# Mutating an antibody Fv against an Anopheles LIM domain

A loop glutamate, set between a glycine and a proline, marked the site that this Fv covered on a LIM zinc-binding domain-containing protein from Anopheles. All structures and binding changes were computed, and none was checked by measurement.

Target: MALLILANTELRICTACGEPIADKYLFDIDGCAWHGSCLRCTVCLTLLERQPSCYFRDRQVYCRTDYVK

Starting Fv: VH: EVQLQQSGAELVKAGASVKLSCPASGLSDIKSQAHWVKQRPEQGLEWIGRIVFLFGTKKFDPKFQGKATITADTSSNTAYLQLSSLTSEDTAVYYCARMTQGFKTYWGQGTTLTVSS VL: DIQMTQSSSSFSVSLGDRVTITCKATEDLKKFLAWYQQKPGSAPRLLISGASTLQTGVPSRFSGSGSGKDYTLSITSLQTEDVATYYCQQLASSPHTFGGGTKLEIK

Computed backbone of the complex, before any changes:
């Protein structure tokens, strides 16, 4: 799934931590909003906010490298 | 249409535990949280805590830590509140509410808990 | 933790009145605030989300406003069915505390 960076123009709740997103931008995966700080690969723990894409499977978020394994 | 059908009234002895349930229909668990709220007779609303259904991420008001446990079963779209070591102070109506990512809330009818000596 | 203070525990009101209920927070809520109506024996009903967003099915005589620490629920032309207790709830950070409630009573 493609990671989108959207201007935060509406009040949204982070999918991972459940707290509101007050940042200027939010991260969107398939209509679900995230804080950048909450968007980490489950395997390598790399922040995914600067990656071109991230992947969601079995309630886990992955970078491309770890998703394909 | 979203419907929350909380479990029925409970009469429980002090010192025991109780588990309240809140099955929901018409609402996806992937985009929602379950919140639990306490209201003692003739009193205001107290936020207990909540769980993010998809990730199981929980938050509690500090005064309910150790008293309350919140869990969710995504397959049945049901949230649970377990209260331990019951005292007369736990006698209240307990509401569940489902909150969407857009801050819409849907409320159950409440479950009355009476703690007897 | 964010503390919420509502303007008064009760108001005596007359039908047709404009009623204003306020909530003050100890910290900036960034408009993460909700207003609820509760009638005796019933669950709370969401009226306003995000400080100002009127919920579907809520009469247009209800409105919400405010920013920072100060928020207002307004009811224009009060009706008999509006006699209830009103709560604000901050959703800016956990624990997501409620105000103490404001009960409207008919004079």

Numbering is sequential along each chain; antibody residues carry VH or VL, and unlabelled residues are the target's. Initially that glutamate, Glu19, paired with VH Arg50, while VH Phe103 and VL Phe32 covered Leu11 and Pro20.

## VH K31R+T100K+F103G

VH K31R+T100K+F103G gave a worse predicted binder than the start. No reliable pose emerged, so I could only suspect the loss of the VH Phe103 ring from Leu11, Arg12, Ile13 and Pro20.

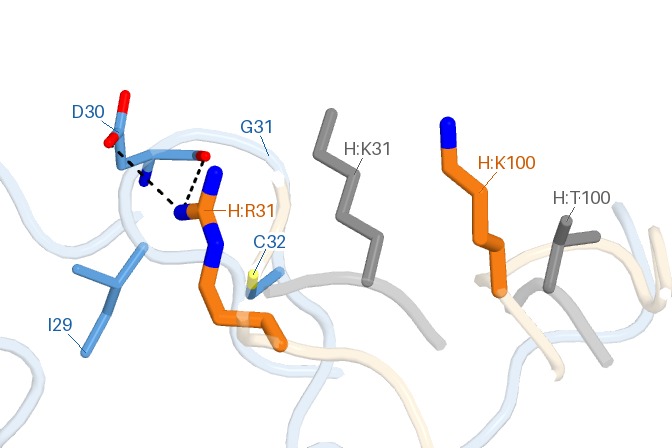
VH K31R+T100K near Asp30 and Cys32, with old side chains gray, new ones orange and target residues blue. Throughout, dashed lines are the polar contacts of just the one model drawn; the text counts only contacts that most of the models share.

## VH L54V+T57I+G102I

In the screen, VH L54V+T57I+G102I was predicted to leave binding unchanged. VH Val54 still lay against Arg59, and the lost hydrogen bond from VH Thr57 to the Ala16 backbone seemed dispensable.

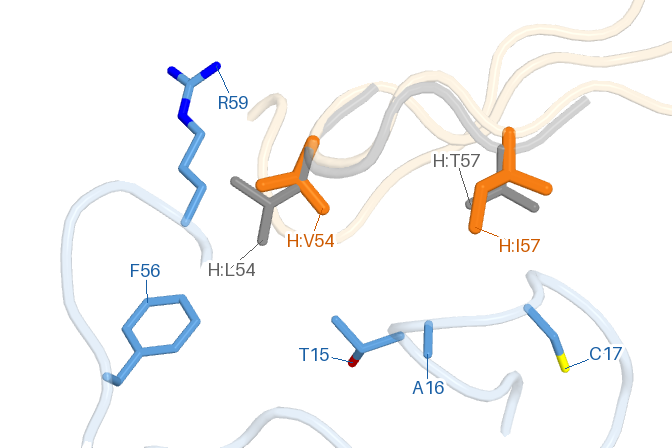
VH L54V+T57I near Ala16, Cys17 and Arg59.

## VH F103L + VL L91Q+A92G

The computed effect of these mutations was neutral. VH Leu103 kept Leu11 and Ile13 but released Arg12 and Pro20, perhaps offset by VL Lys30 reaching Ala22.

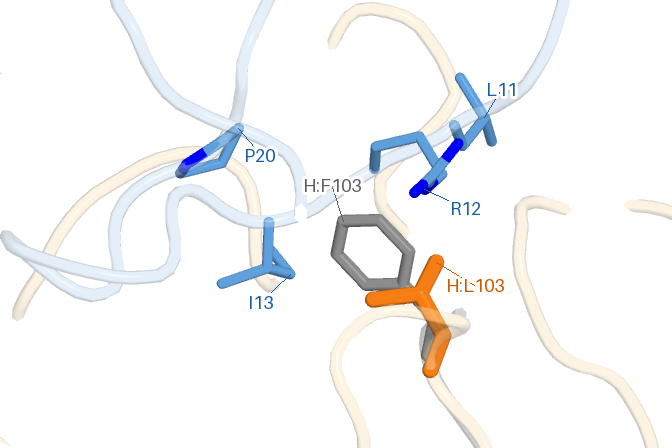
VH F103L near Leu11, Ile13 and Pro20.

## VH F53M+L54Y + VL F32I

With this set in place, the modelled Fv plausibly bound about the same. The VH Tyr54 backbone gained a hydrogen bond to Arg59, while VL Ile32 fell short of Ala22 and VH Gln101 lost its backbone pairing with Ile13.

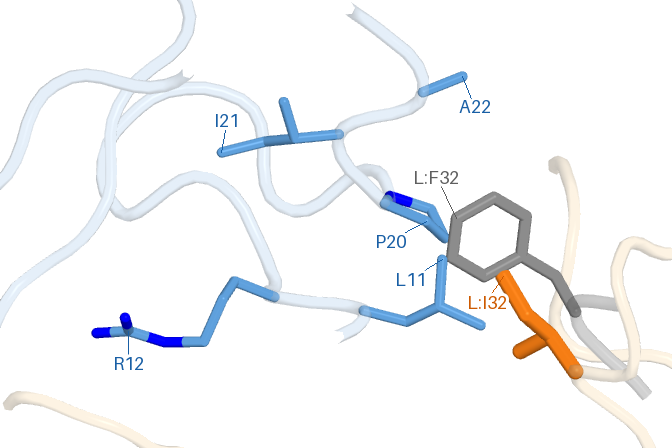
VL F32I near Leu11, Pro20 and Ala22.

## VH K31N + VL K31Y

This pair brought no change in predicted binding. VL Tyr31 settled against Leu11 as VH Asn31 drew back from Cys32, possibly an even trade.

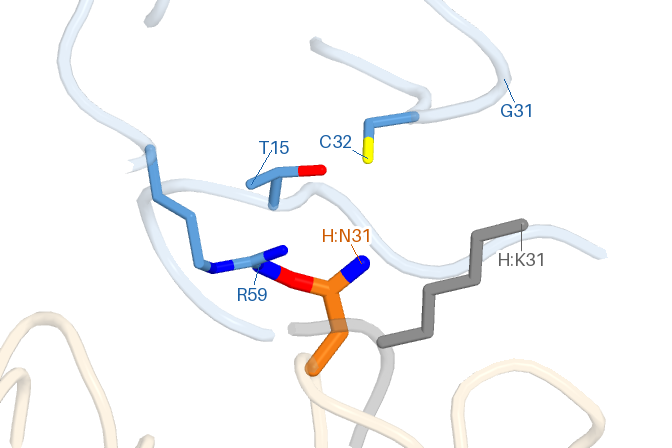
VH K31N near Thr15 and Cys32.

## VH R50S+L54Q

VH R50S+L54Q was predicted to leave binding as it was, although VH Ser50 gave up the Glu19 salt bridge and the bonds to the Cys17 and Gly18 backbone. VH Lys59 moved against Glu19 and may have compensated.

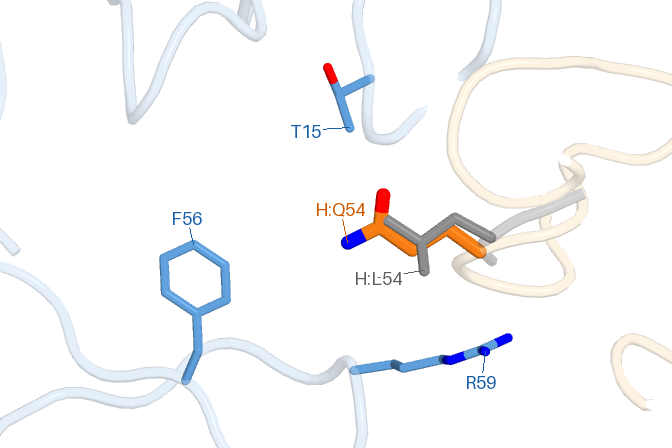
VH L54Q near Thr15 and Arg59.

## VH S28D+L54Y

The modelled effect of VH S28D+L54Y was favorable, and it replaced the start as the running best. VH Tyr54 reached beyond Arg59 to Thr15 and Trp34, whereas VH Asp28 made no lasting contact. The broader ring was the likelier cause, though it had been neutral in other company.

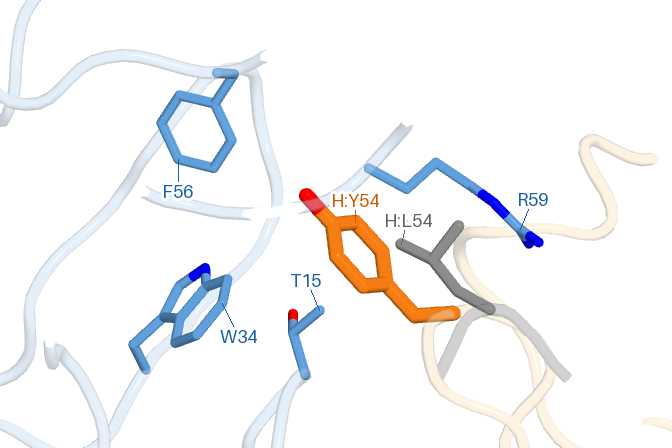
VH L54Y near Thr15, Trp34 and Arg59.

## VH I30L+F55S+G102R

With these mutations added, the modelled Fv plausibly bound better, becoming the running best. VH Ser55 traded packing against Trp34 for a hydrogen bond to the Ala16 backbone. VH Arg102 formed a salt bridge with Glu10 despite lying against Arg12, and VH Asp29 paired with Arg59. These polar contacts probably helped, but none was isolated.

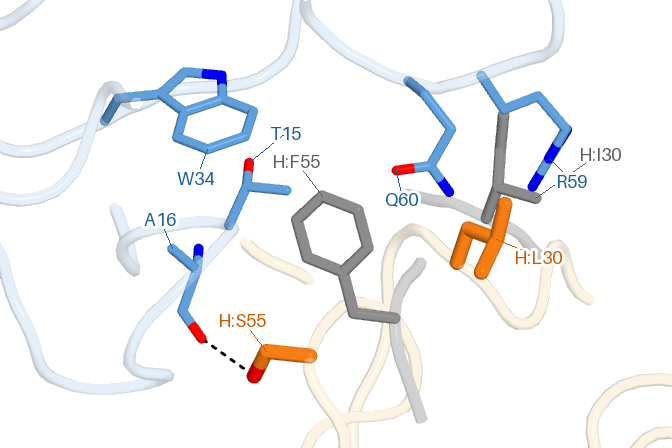
VH F55S+I30L near Ala16, Trp34 and Arg59.

## VL K30T+H96N

VL K30T+H96N made no difference to predicted binding. Both original side chains only grazed the target in the running best, so there was presumably little to lose.

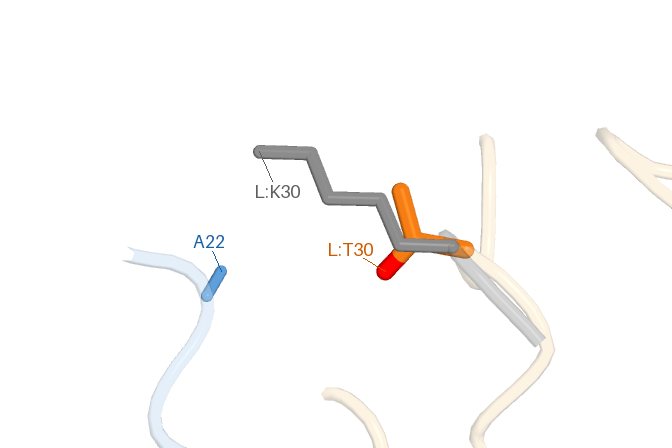
VL K30T near Ala22.

## VH D29A + VL A92G+S93A

This variant was predicted to strengthen binding and became the running best. The mutated residues did not explain it: VH Ala29 lost the Arg59 salt bridge, and the VL pair stayed peripheral. The benefit may have been indirect, as VH Phe103 regained Pro20 and VL His96 its hydrogen bond to Glu19.

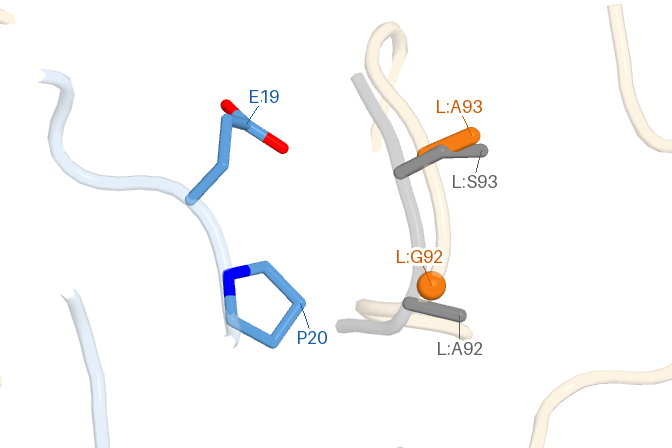
VL A92G+S93A near Glu19 and Pro20.

## VH D28N+Q33M + VL G50S

The computed effect of this combination was detrimental. VH Asp28 had by now paired with Arg59, and neutral asparagine lost that salt bridge. VH Met33 lay against Ile13 and Gly18 but could not replace glutamine's hydrogen bond to the Gly18 backbone. Added packing apparently did not repay the polar losses.

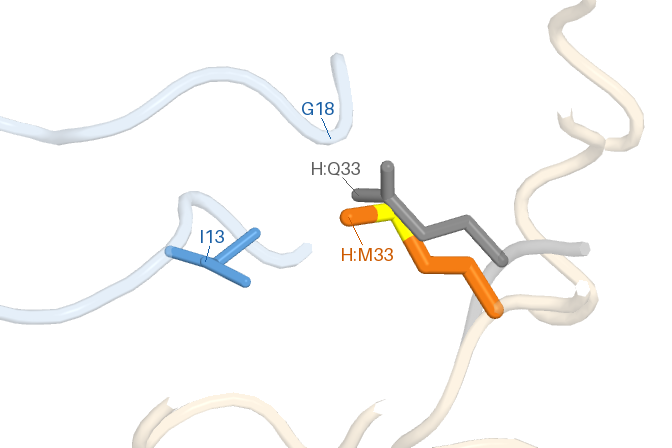
VH Q33M near Ile13 and Gly18.

## VH S55T+R102I+F103L

Carrying these mutations, the modelled Fv plausibly bound worse. VH Thr55 preserved the Ala16 bond, but VH Ile102 lost Glu10, and VH Leu103 lost Arg12 and Pro20. Since VH F103L had been tolerated earlier, I suspected the missing salt bridge.

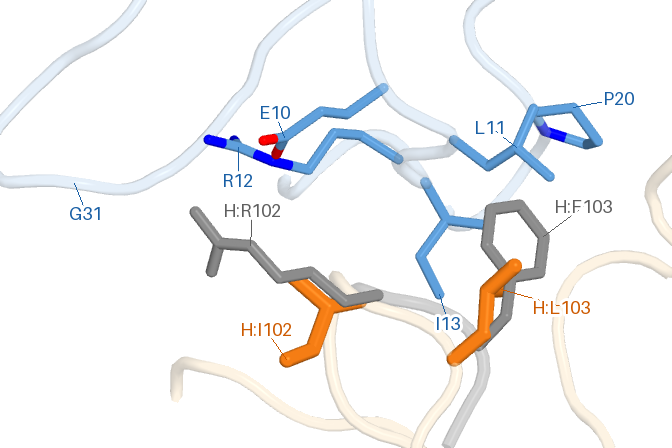
VH F103L+R102I near Glu10, Arg12 and Pro20.

## VL F32L+L91F

VL F32L+L91F yielded a weaker predicted binder. VL Leu32 no longer reached Ala22, and VL Phe91 merely brushed Pro20. VL F32I had shed the same contact in a neutral variant, so that loss was an incomplete explanation.

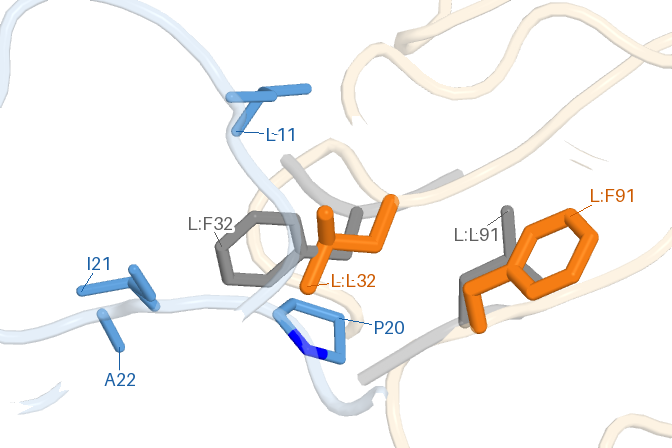
VL F32L+L91F near Leu11, Pro20 and Ala22.

## VH D28L+L30R+S55Y

The screen predicted that VH D28L+L30R+S55Y would weaken binding. Arg59 lost its salt bridge to VH Asp28 and its packing with VH Leu30, whose replacement brought a like charge. VH Tyr55 reached Trp34 and the Arg59 backbone but surrendered the Ala16 hydrogen bond, and its gains seemingly fell short.

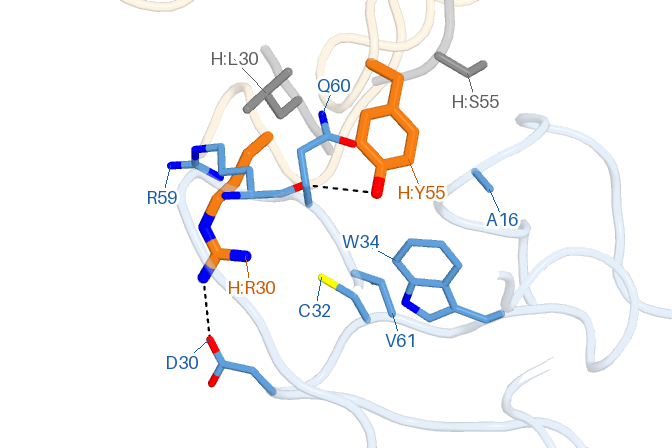
VH S55Y+L30R near Ala16, Trp34 and Arg59.

## VH R50D+T57D + VL G50S

The predicted effect of this set was unfavorable. VH Asp50 put a negative charge beside Glu19, although VH Lys59 took over the salt bridge. Serine had been tolerated at VH position 50, which suggested that repulsion mattered more than losing arginine.

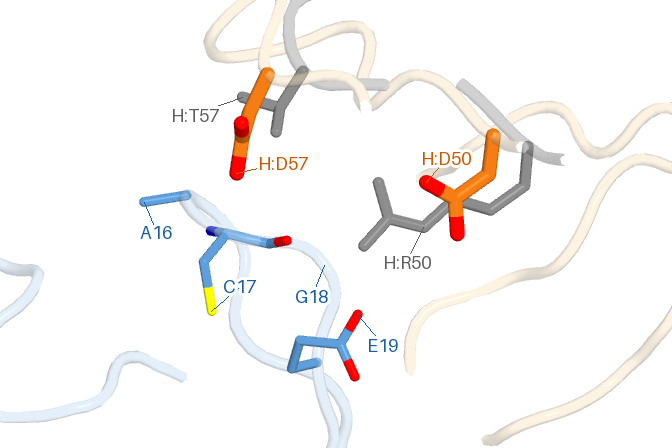
VH R50D+T57D near Cys17, Gly18 and Glu19.

## VH Y54W+T100A + VL F32N

With this trio in place, the modelled Fv plausibly bound far worse. VH Trp54 packed broadly but lacked tyrosine's hydrogen bonds to Gln60 and the Arg59 backbone. Small, polar VL Asn32 kept Pro20 but abandoned Leu11 and Ala22. Either loss could have dominated.

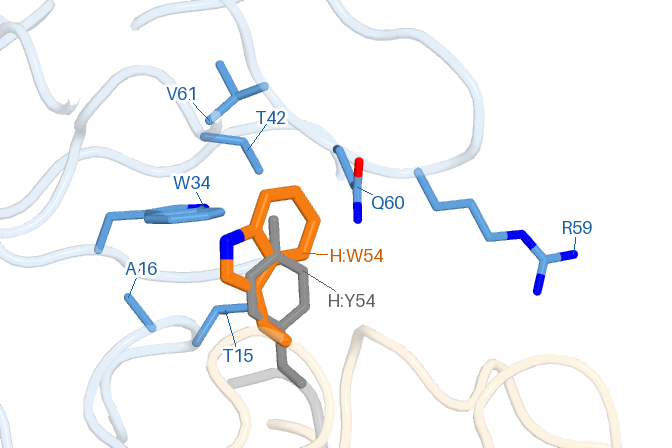
VH Y54W near Trp34, Arg59 and Gln60.

## VH Y54V+M99E+Q101N

VH Y54V+M99E+Q101N produced a far worse predicted binder. VH Val54 lost Trp34, the shorter VH Asn101 missed Thr15, and VH Glu99 pressed a charged side chain against hydrophobic Ile13. Each was a credible cost, but they could not be separated.

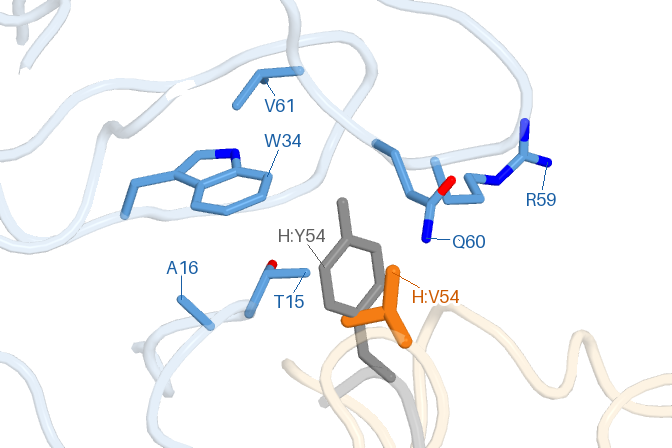
VH Y54V near Thr15, Trp34 and Gln60.

## What the predictions favored

The overall best carried VH S28D+D29A+I30L+L54Y+F55S+G102R and VL A92G+S93A. It was predicted to bind far better than the start, with moderate confidence in the modelled interface.

Final Fv: VH: EVQLQQSGAELVKAGASVKLSCPASGLDALKSQAHWVKQRPEQGLEWIGRIVFYSGTKKFDPKFQGKATITADTSSNTAYLQLSSLTSEDTAVYYCARMTQRFKTYWGQGTTLTVSS VL: DIQMTQSSSSFSVSLGDRVTITCKATEDLKKFLAWYQQKPGSAPRLLISGASTLQTGVPSRFSGSGSGKDYTLSITSLQTEDVATYYCQQLGASPHTFGGGTKLEIK

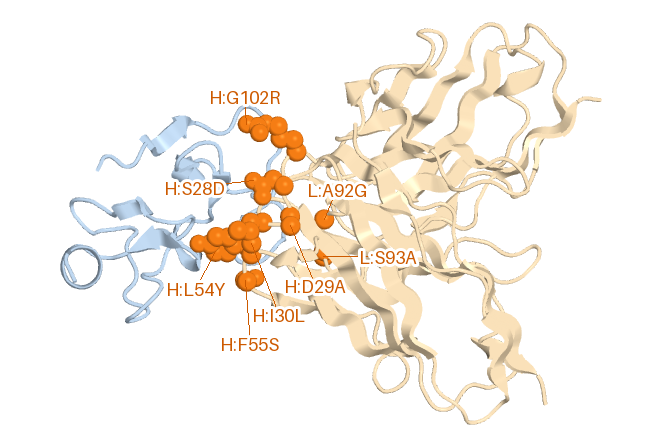
The final complex, with the target pale blue, the Fv pale orange and mutated side chains as orange spheres.

Because mutations came in groups, the preferences at individual positions remained inferences. The predictions favored complementary charges around the site: VH Arg102 for Glu10, VH Arg50 for Glu19 and VH Asp28 for Arg59. The target's loop suited hydrogen-bonding side chains, with VH Gln101 at Thr15, VH Ser55 at the Ala16 backbone and VH Gln33 at the Gly18 backbone.

They also favored hydrophobic cover, with VH Phe103 and VL Phe32 over Leu11 and Pro20, and VH Met99 on Ile13. At VH position 54, tyrosine combined packing against Trp34 with hydrogen bonds to Arg59 and Gln60.

The changes to avoid, by these predictions, were acids facing Glu19 or Ile13, tiny or polar replacements for those phenylalanines, and loss of the charges at VH positions 28 and 102.